Side-chain substitutions in a minibinder against a DUF192 domain-containing protein

A tryptophan on a loop rich in aromatic residues marked the binding site of the target, a DUF192 domain-containing protein from Moorellaceae. The binder, an 81-residue minibinder, met this site with four helices and their adjoining loops. All structures and binding effects were predicted by computation, and none was measured experimentally.

Target sequence: MVLWNLTKQVVLAHQVRLACTFKERFKGWMGKQKLEDGEALLLYPCKGIHTWFLRFPLDILFLSKEGKVLLALKNFPPFRFSPWVLSSQAVVELPAGRILATNTSVGDKLVLYGREKSHDL

Starting binder sequence: QEYTLETLKEFMFFLIDKAEKNELTVDDLKELFDFMKKVLKARGVKDEPVVPTEATMKKMVNEIKNGDVDSFFNMLFHGFQ

Each design was made from the incumbent, the best binder up to that point, and compared with it. Substitutions were carried forward only when a design became the incumbent.

The first design carried His78Ser in helix 4, where the histidine had lain against target Leu41 and Leu43 and hydrogen-bonded to target Glu93. Predicted binding was far stronger, and this became the incumbent. The serine touched target Ile49 and hydrogen-bonded to the backbone of target His50, while binder Gly79 gained backbone hydrogen bonds with target His50 and Phe53. The smaller side chain probably let the two backbones approach and pair.

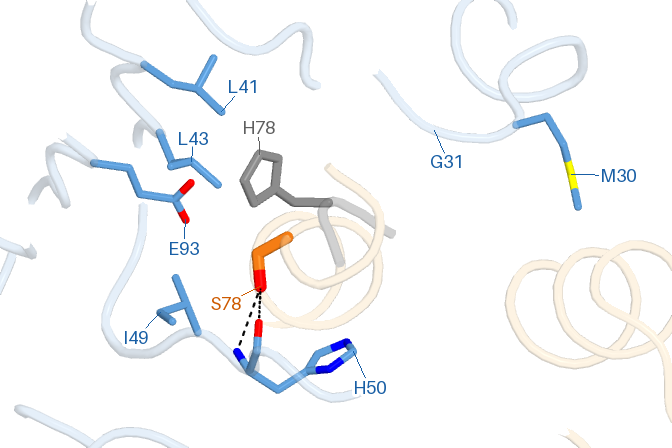
His78Ser near target Leu43, Ile49, His50 and Glu93, with the old side chain gray, the new one orange and target residues blue. These views use one predicted model apiece and draw its polar contacts as dashes; the discussion ignores those that don't recur across predictions.

The second design combined Asp47Glu, at a loop residue resting on target Phe79, with Lys59Ala, at a helix 3 residue grazing target Trp84. It was predicted to bind better and replaced the incumbent. Both new residues kept the same partners, and binder Asp68 lost its salt bridge to target Lys47, so the contacts did not explain the gain.

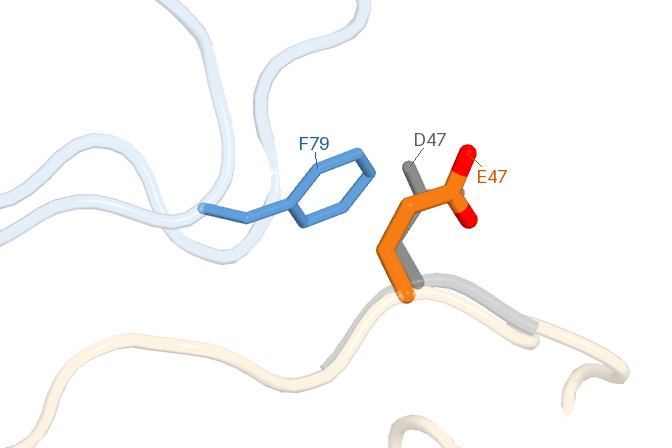
Asp47Glu beside target Phe79.

Ser78Asp and Gly79Ile altered the serine bonded to target His50 and the glycine whose backbone paired with target His50, Phe53 and Leu54. Predicted binding was weaker. The aspartate formed a salt bridge with target Lys32 but sat near the like charge of target Glu93; the isoleucine touched target Trp29 and Phe53 without the backbone pairing. Repulsion, lost hydrogen bonds or both may have been responsible.

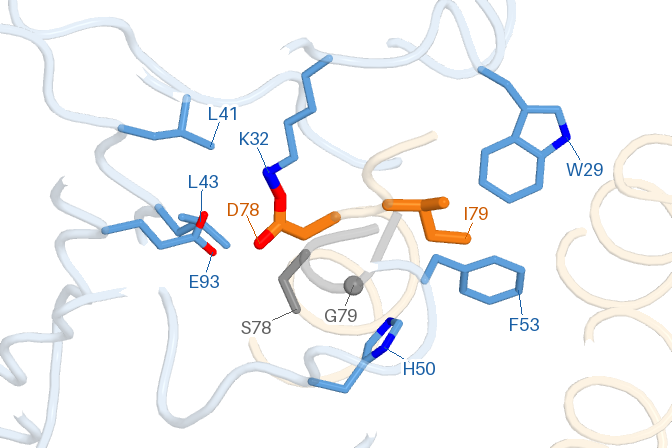
Ser78Asp and Gly79Ile among target Trp29, Lys32, His50, Phe53 and Glu93.

In helix 4, Ser71Met replaced a serine lying loosely by target residues 45 to 47 and Trp84, and Asn74Phe an asparagine hydrogen-bonded to the backbone of target Tyr44 and Pro45. This design was predicted to bind far worse. Both larger side chains packed around target Pro45, but the hydrogen bonds vanished and binder Met75 lost target Ile49 and Trp84. Added nonpolar contact apparently could not compensate.

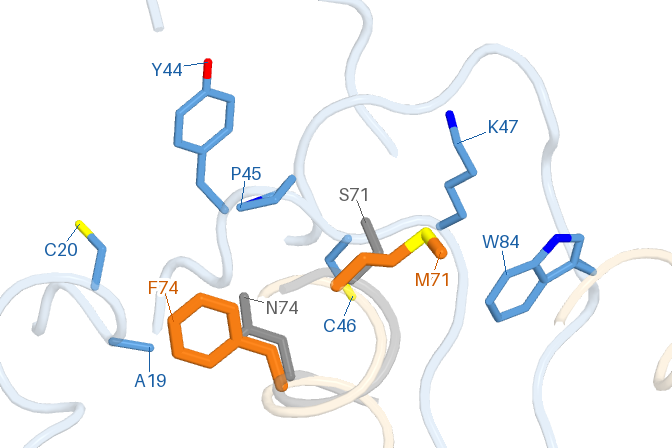
Ser71Met and Asn74Phe with target Tyr44, Pro45, Cys46, Lys47 and Trp84.

Phe77Val shortened a helix 4 residue that leaned on target Phe26. Predicted binding was essentially unchanged, and the incumbent stayed. Valine reached the same partner, suggesting that this contact did not require an aromatic ring.

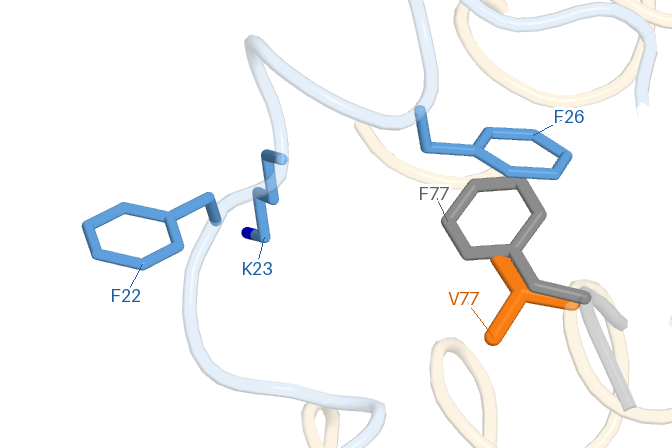
Phe77Val near target Phe22, Lys23 and Phe26.

The sixth design paired Lys37Tyr in helix 2 with Phe73Lys in helix 4, whose original residues contacted target Trp52 and Lys23, respectively. Predicted binding was stronger, making this the incumbent. The tyrosine only brushed target Trp52, and the lysine target Thr21. Elsewhere, binder Phe33 gained target Phe81, binder Met36 gained target His50, and binder Asp68 recovered its salt bridge. The benefit may therefore have been indirect, and neither substitution could be credited alone.

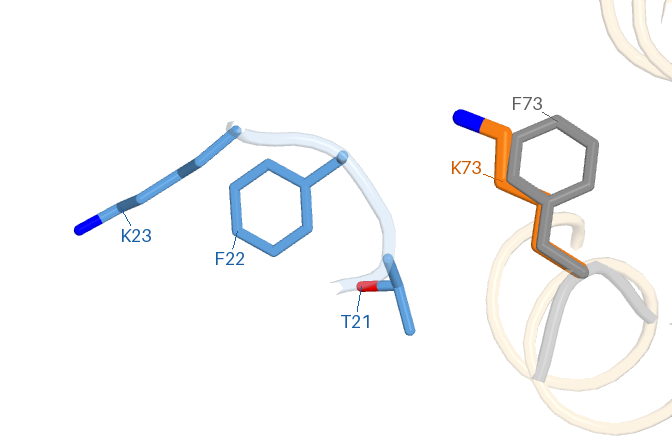
Phe73Lys near target Thr21, Phe22 and Lys23.

Met36Ala and Leu40Ala trimmed two helix 2 residues that together covered target His50, Trp52, Phe53 and Phe79. The result was far weaker predicted binding. Binder Ala36 retained only target Trp52, and binder Ala40 scarcely reached target Phe53. Methyl groups were probably too small to fill the space among these rings.

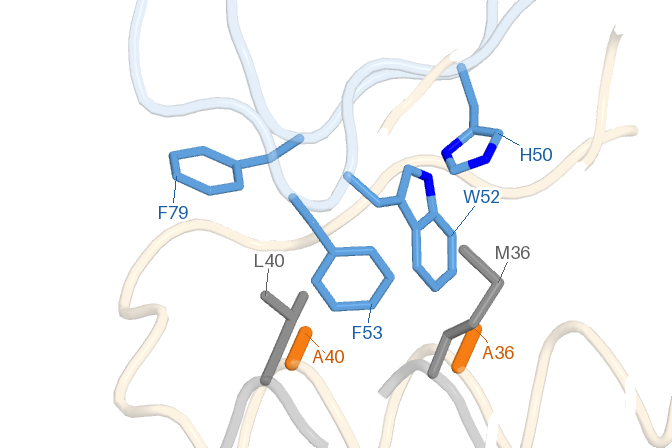
Met36Ala and Leu40Ala facing target His50, Trp52, Phe53 and Phe79.

Lys9Met removed the charge from a helix 1 residue lying against target Trp29. The design was predicted to bind about as well as the incumbent and was not retained. Methionine settled on target Phe26 instead, perhaps exchanging one aromatic contact for a comparable one.

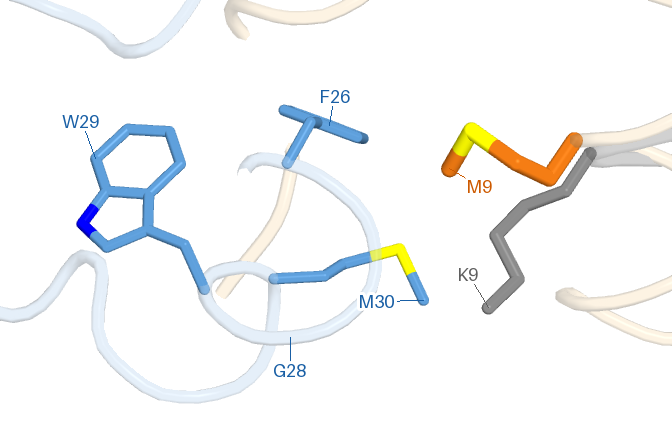
Lys9Met near target Phe26, Gly28, Trp29 and Met30.

The ninth design introduced Leu8Phe, where the helix 1 leucine met target Phe53, and Ala59Ile, where the alanine skimmed target Trp84. It was predicted to bind worse. The phenylalanine kept its partner and the isoleucine reached target Leu86, but binder Met36, Pro49 and Val51 lost contact with target Phe53, Phe79 and Trp52, respectively. Extra bulk at either position may have disturbed the surrounding fit.

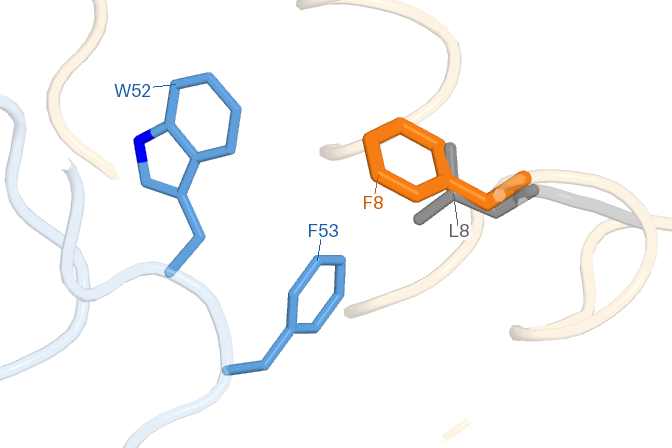
Leu8Phe beside target Trp52 and Phe53.

Phe33Tyr added a hydroxyl to a helix 2 ring touching target Trp52 and Phe81, while Ser71Phe replaced a serine now hydrogen-bonded to the backbone of target Cys46. Weaker binding was predicted. The tyrosine lost target Phe81, and the phenylalanine spread over target residues 45 to 47 and Trp84 without the hydrogen bond. As with Ser71Met, crowding was plausible, although neither design isolated that position.

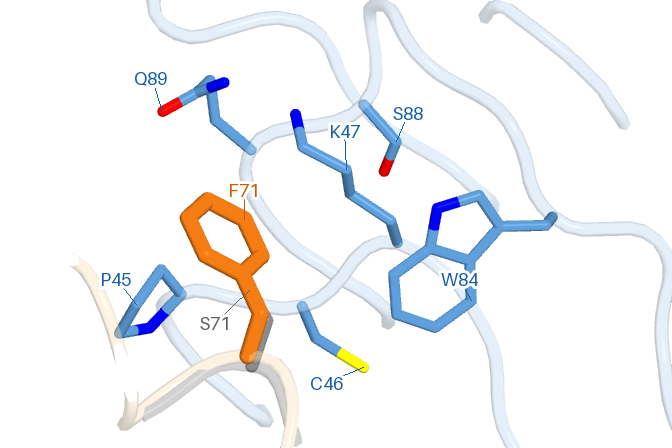
Ser71Phe with target Pro45, Cys46, Lys47 and Trp84.

Leu5Lys and Leu40Met changed two leucines bordering target Phe53, the latter also meeting target Trp52 and Phe79. Predicted binding weakened. Methionine preserved the contacts at its position, whereas the lysine left the ring and only grazed target Met30. Placing a charge at this nonpolar patch seemed the likelier cause, though it was not tested separately.

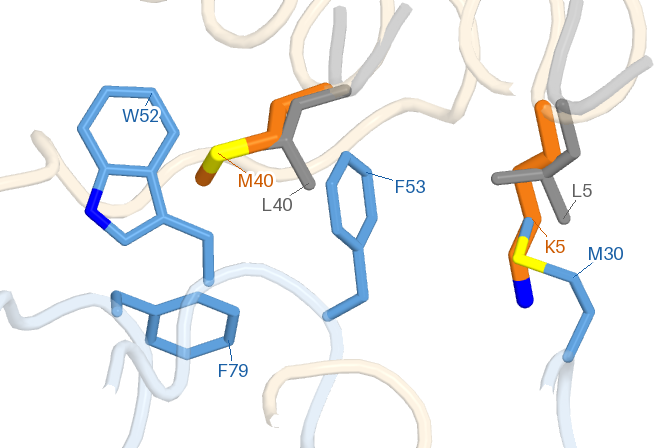
Leu5Lys and Leu40Met among target Met30, Trp52, Phe53 and Phe79.

The twelfth design repeated Lys9Met, beside target Trp29, and added Asn62Asp at a helix 3 position with no stable target contact. Predicted binding remained about level, and the incumbent stood. The methionine now touched both target Phe26 and Trp29, while the aspartate found no steady partner. Both positions appeared to tolerate these changes in charge.

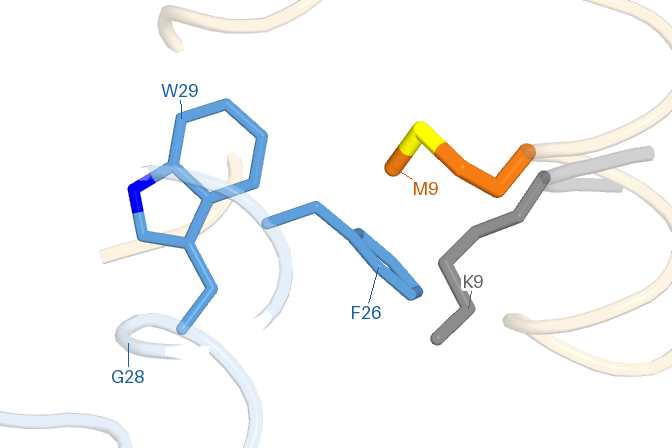
Lys9Met beside target Phe26, Gly28 and Trp29.

Phe13Leu, in helix 1 against target Phe26, was combined with Val50Glu, at a loop residue that touched target Arg80 and bonded through its backbone to target Trp52 and Phe79. There was little change in predicted binding. These contacts all persisted, and the glutamate added a hydrogen bond to the backbone of target Phe81. Binder position 50 probably contributed mainly through its own backbone.

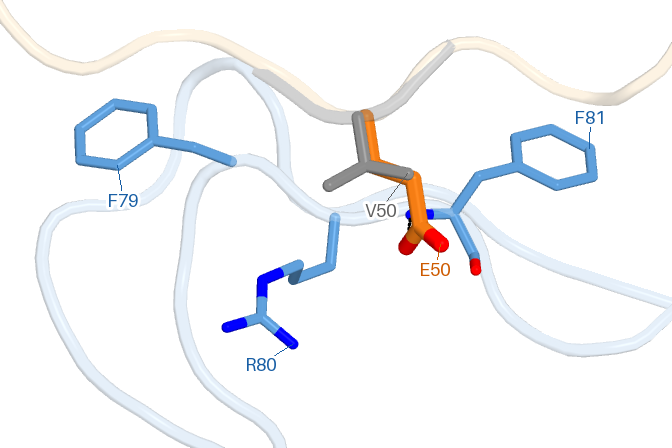
Val50Glu alongside target Phe79, Arg80 and Phe81.

Pro49Ile replaced the adjacent loop proline, which sat against target Trp52 and Phe79. The design was predicted to bind worse. Isoleucine kept the tryptophan contact but lost the phenylalanine. Because its ring restricts the backbone, proline may have held the loop in a shape suited to the target.

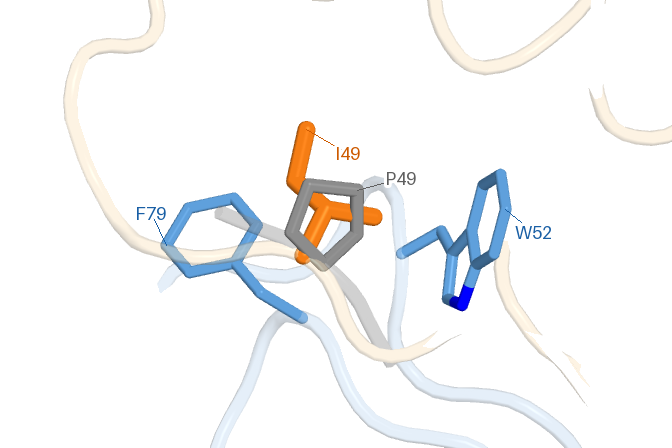
Pro49Ile beside target Trp52 and Phe79.

Pro49Leu changed the same proline, accompanied by Lys9Val at the contact with target Trp29. Predicted binding was far weaker. Leucine retained both of the proline's partners and valine touched target Phe26 and Trp29, but binder Gly79 lost its backbone bonds to target His50 and Phe53. This was consistent with proline providing shape as well as contact, although the valine may have contributed.

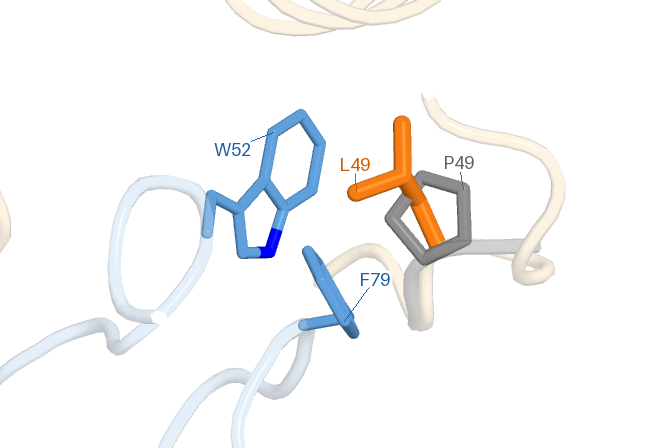
Pro49Leu against target Trp52 and Phe79.

Phe13Met put a flexible chain in place of the ring that met target Phe26. Predicted binding was much the same. Methionine made only a glancing contact there, suggesting that close packing at this position added little.

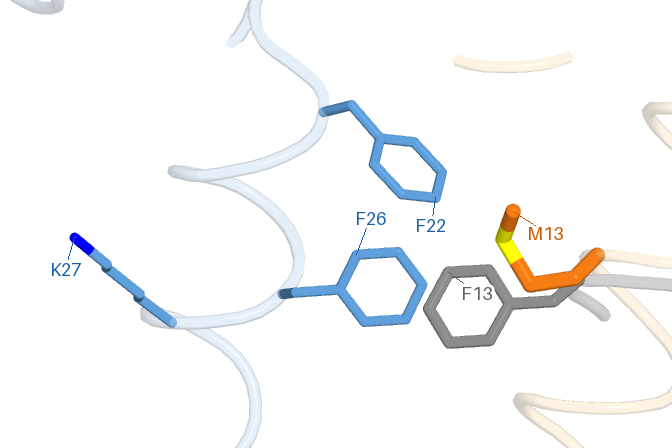
Phe13Met near target Phe22, Phe26 and Lys27.

The seventeenth design made Phe13Leu alone, again opposite target Phe26. It was predicted to bind about as well as the incumbent, which was kept. Leucine maintained the contact, supporting the inference that the ring was dispensable and that Val50Glu had also been roughly neutral.

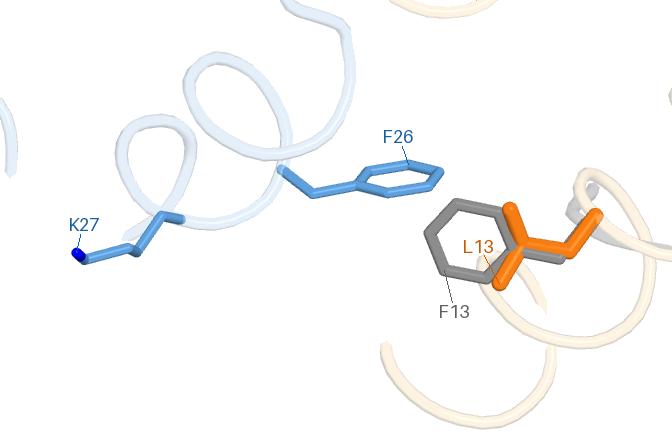
Phe13Leu beside target Phe26 and Lys27.

Glu47Asp restored the original residue beside target Phe79, while Met75Phe replaced a helix 4 methionine nestled among target Gly48, Ile49, Phe81 and Trp84. The pair was predicted to bind worse. Both positions kept their partners and the new ring added target His50, but binder Phe33 lost target Phe81 and binder Thr56 lost target Trp84. The rigid ring may have displaced its neighbours, or the reversion may have undone an earlier gain.

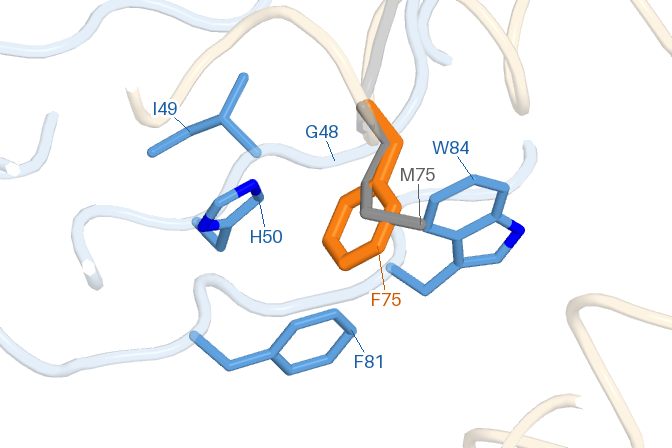
Met75Phe among target Gly48, Ile49, His50, Phe81 and Trp84.

The best design overall was the sixth, which carried Lys37Tyr, Asp47Glu, Lys59Ala, Phe73Lys and His78Ser. It was predicted to bind far better than the starting binder, and its interface was modelled with confidence.

Final binder sequence: QEYTLETLKEFMFFLIDKAEKNELTVDDLKELFDFMYKVLKARGVKEEPVVPTEATMKAMVNEIKNGDVDSFKNMLFSGFQ

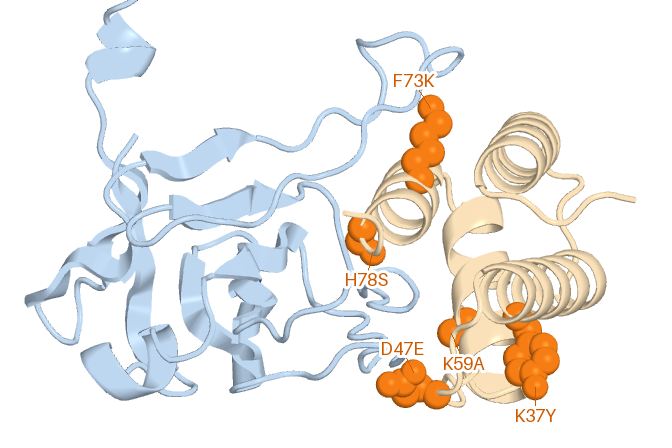
The final complex, with the target pale blue, the binder pale orange and side chains that differ from the start shown as orange spheres.

Taken together, the predictions favored a binder that covered the target's aromatic loops with nonpolar side chains and hydrogen-bonded to their backbone. Binder Leu5, Leu8, Phe33, Met36 and Leu40 gathered around target Trp52 and Phe53, and flexible binder Met75 lay against target Phe81 and Trp84. The clearest individual preferences in the binder were for a small hydrogen-bonding serine at position 78 and for proline at 49. Paired substitutions also supported keeping glycine at 79 and the compact polar residues Ser71 and Asn74, and adopting Glu47 with Ala59 and Tyr37 with Lys73.

Binder positions 13, 50, 62 and 77 accepted the alternatives tried, and position 9 accepted methionine. The changes to avoid, on the predictions, were replacing Pro49 and, with less certainty about individual residues, cutting Met36 and Leu40 to alanine, placing charge at 5 or 78, and adding bulk at 8, 71, 74, 75 or 79. Larger side chains often reached more of the target, but predicted binding favored designs that preserved its backbone hydrogen bonds with the binder and the close fit around its aromatic rings.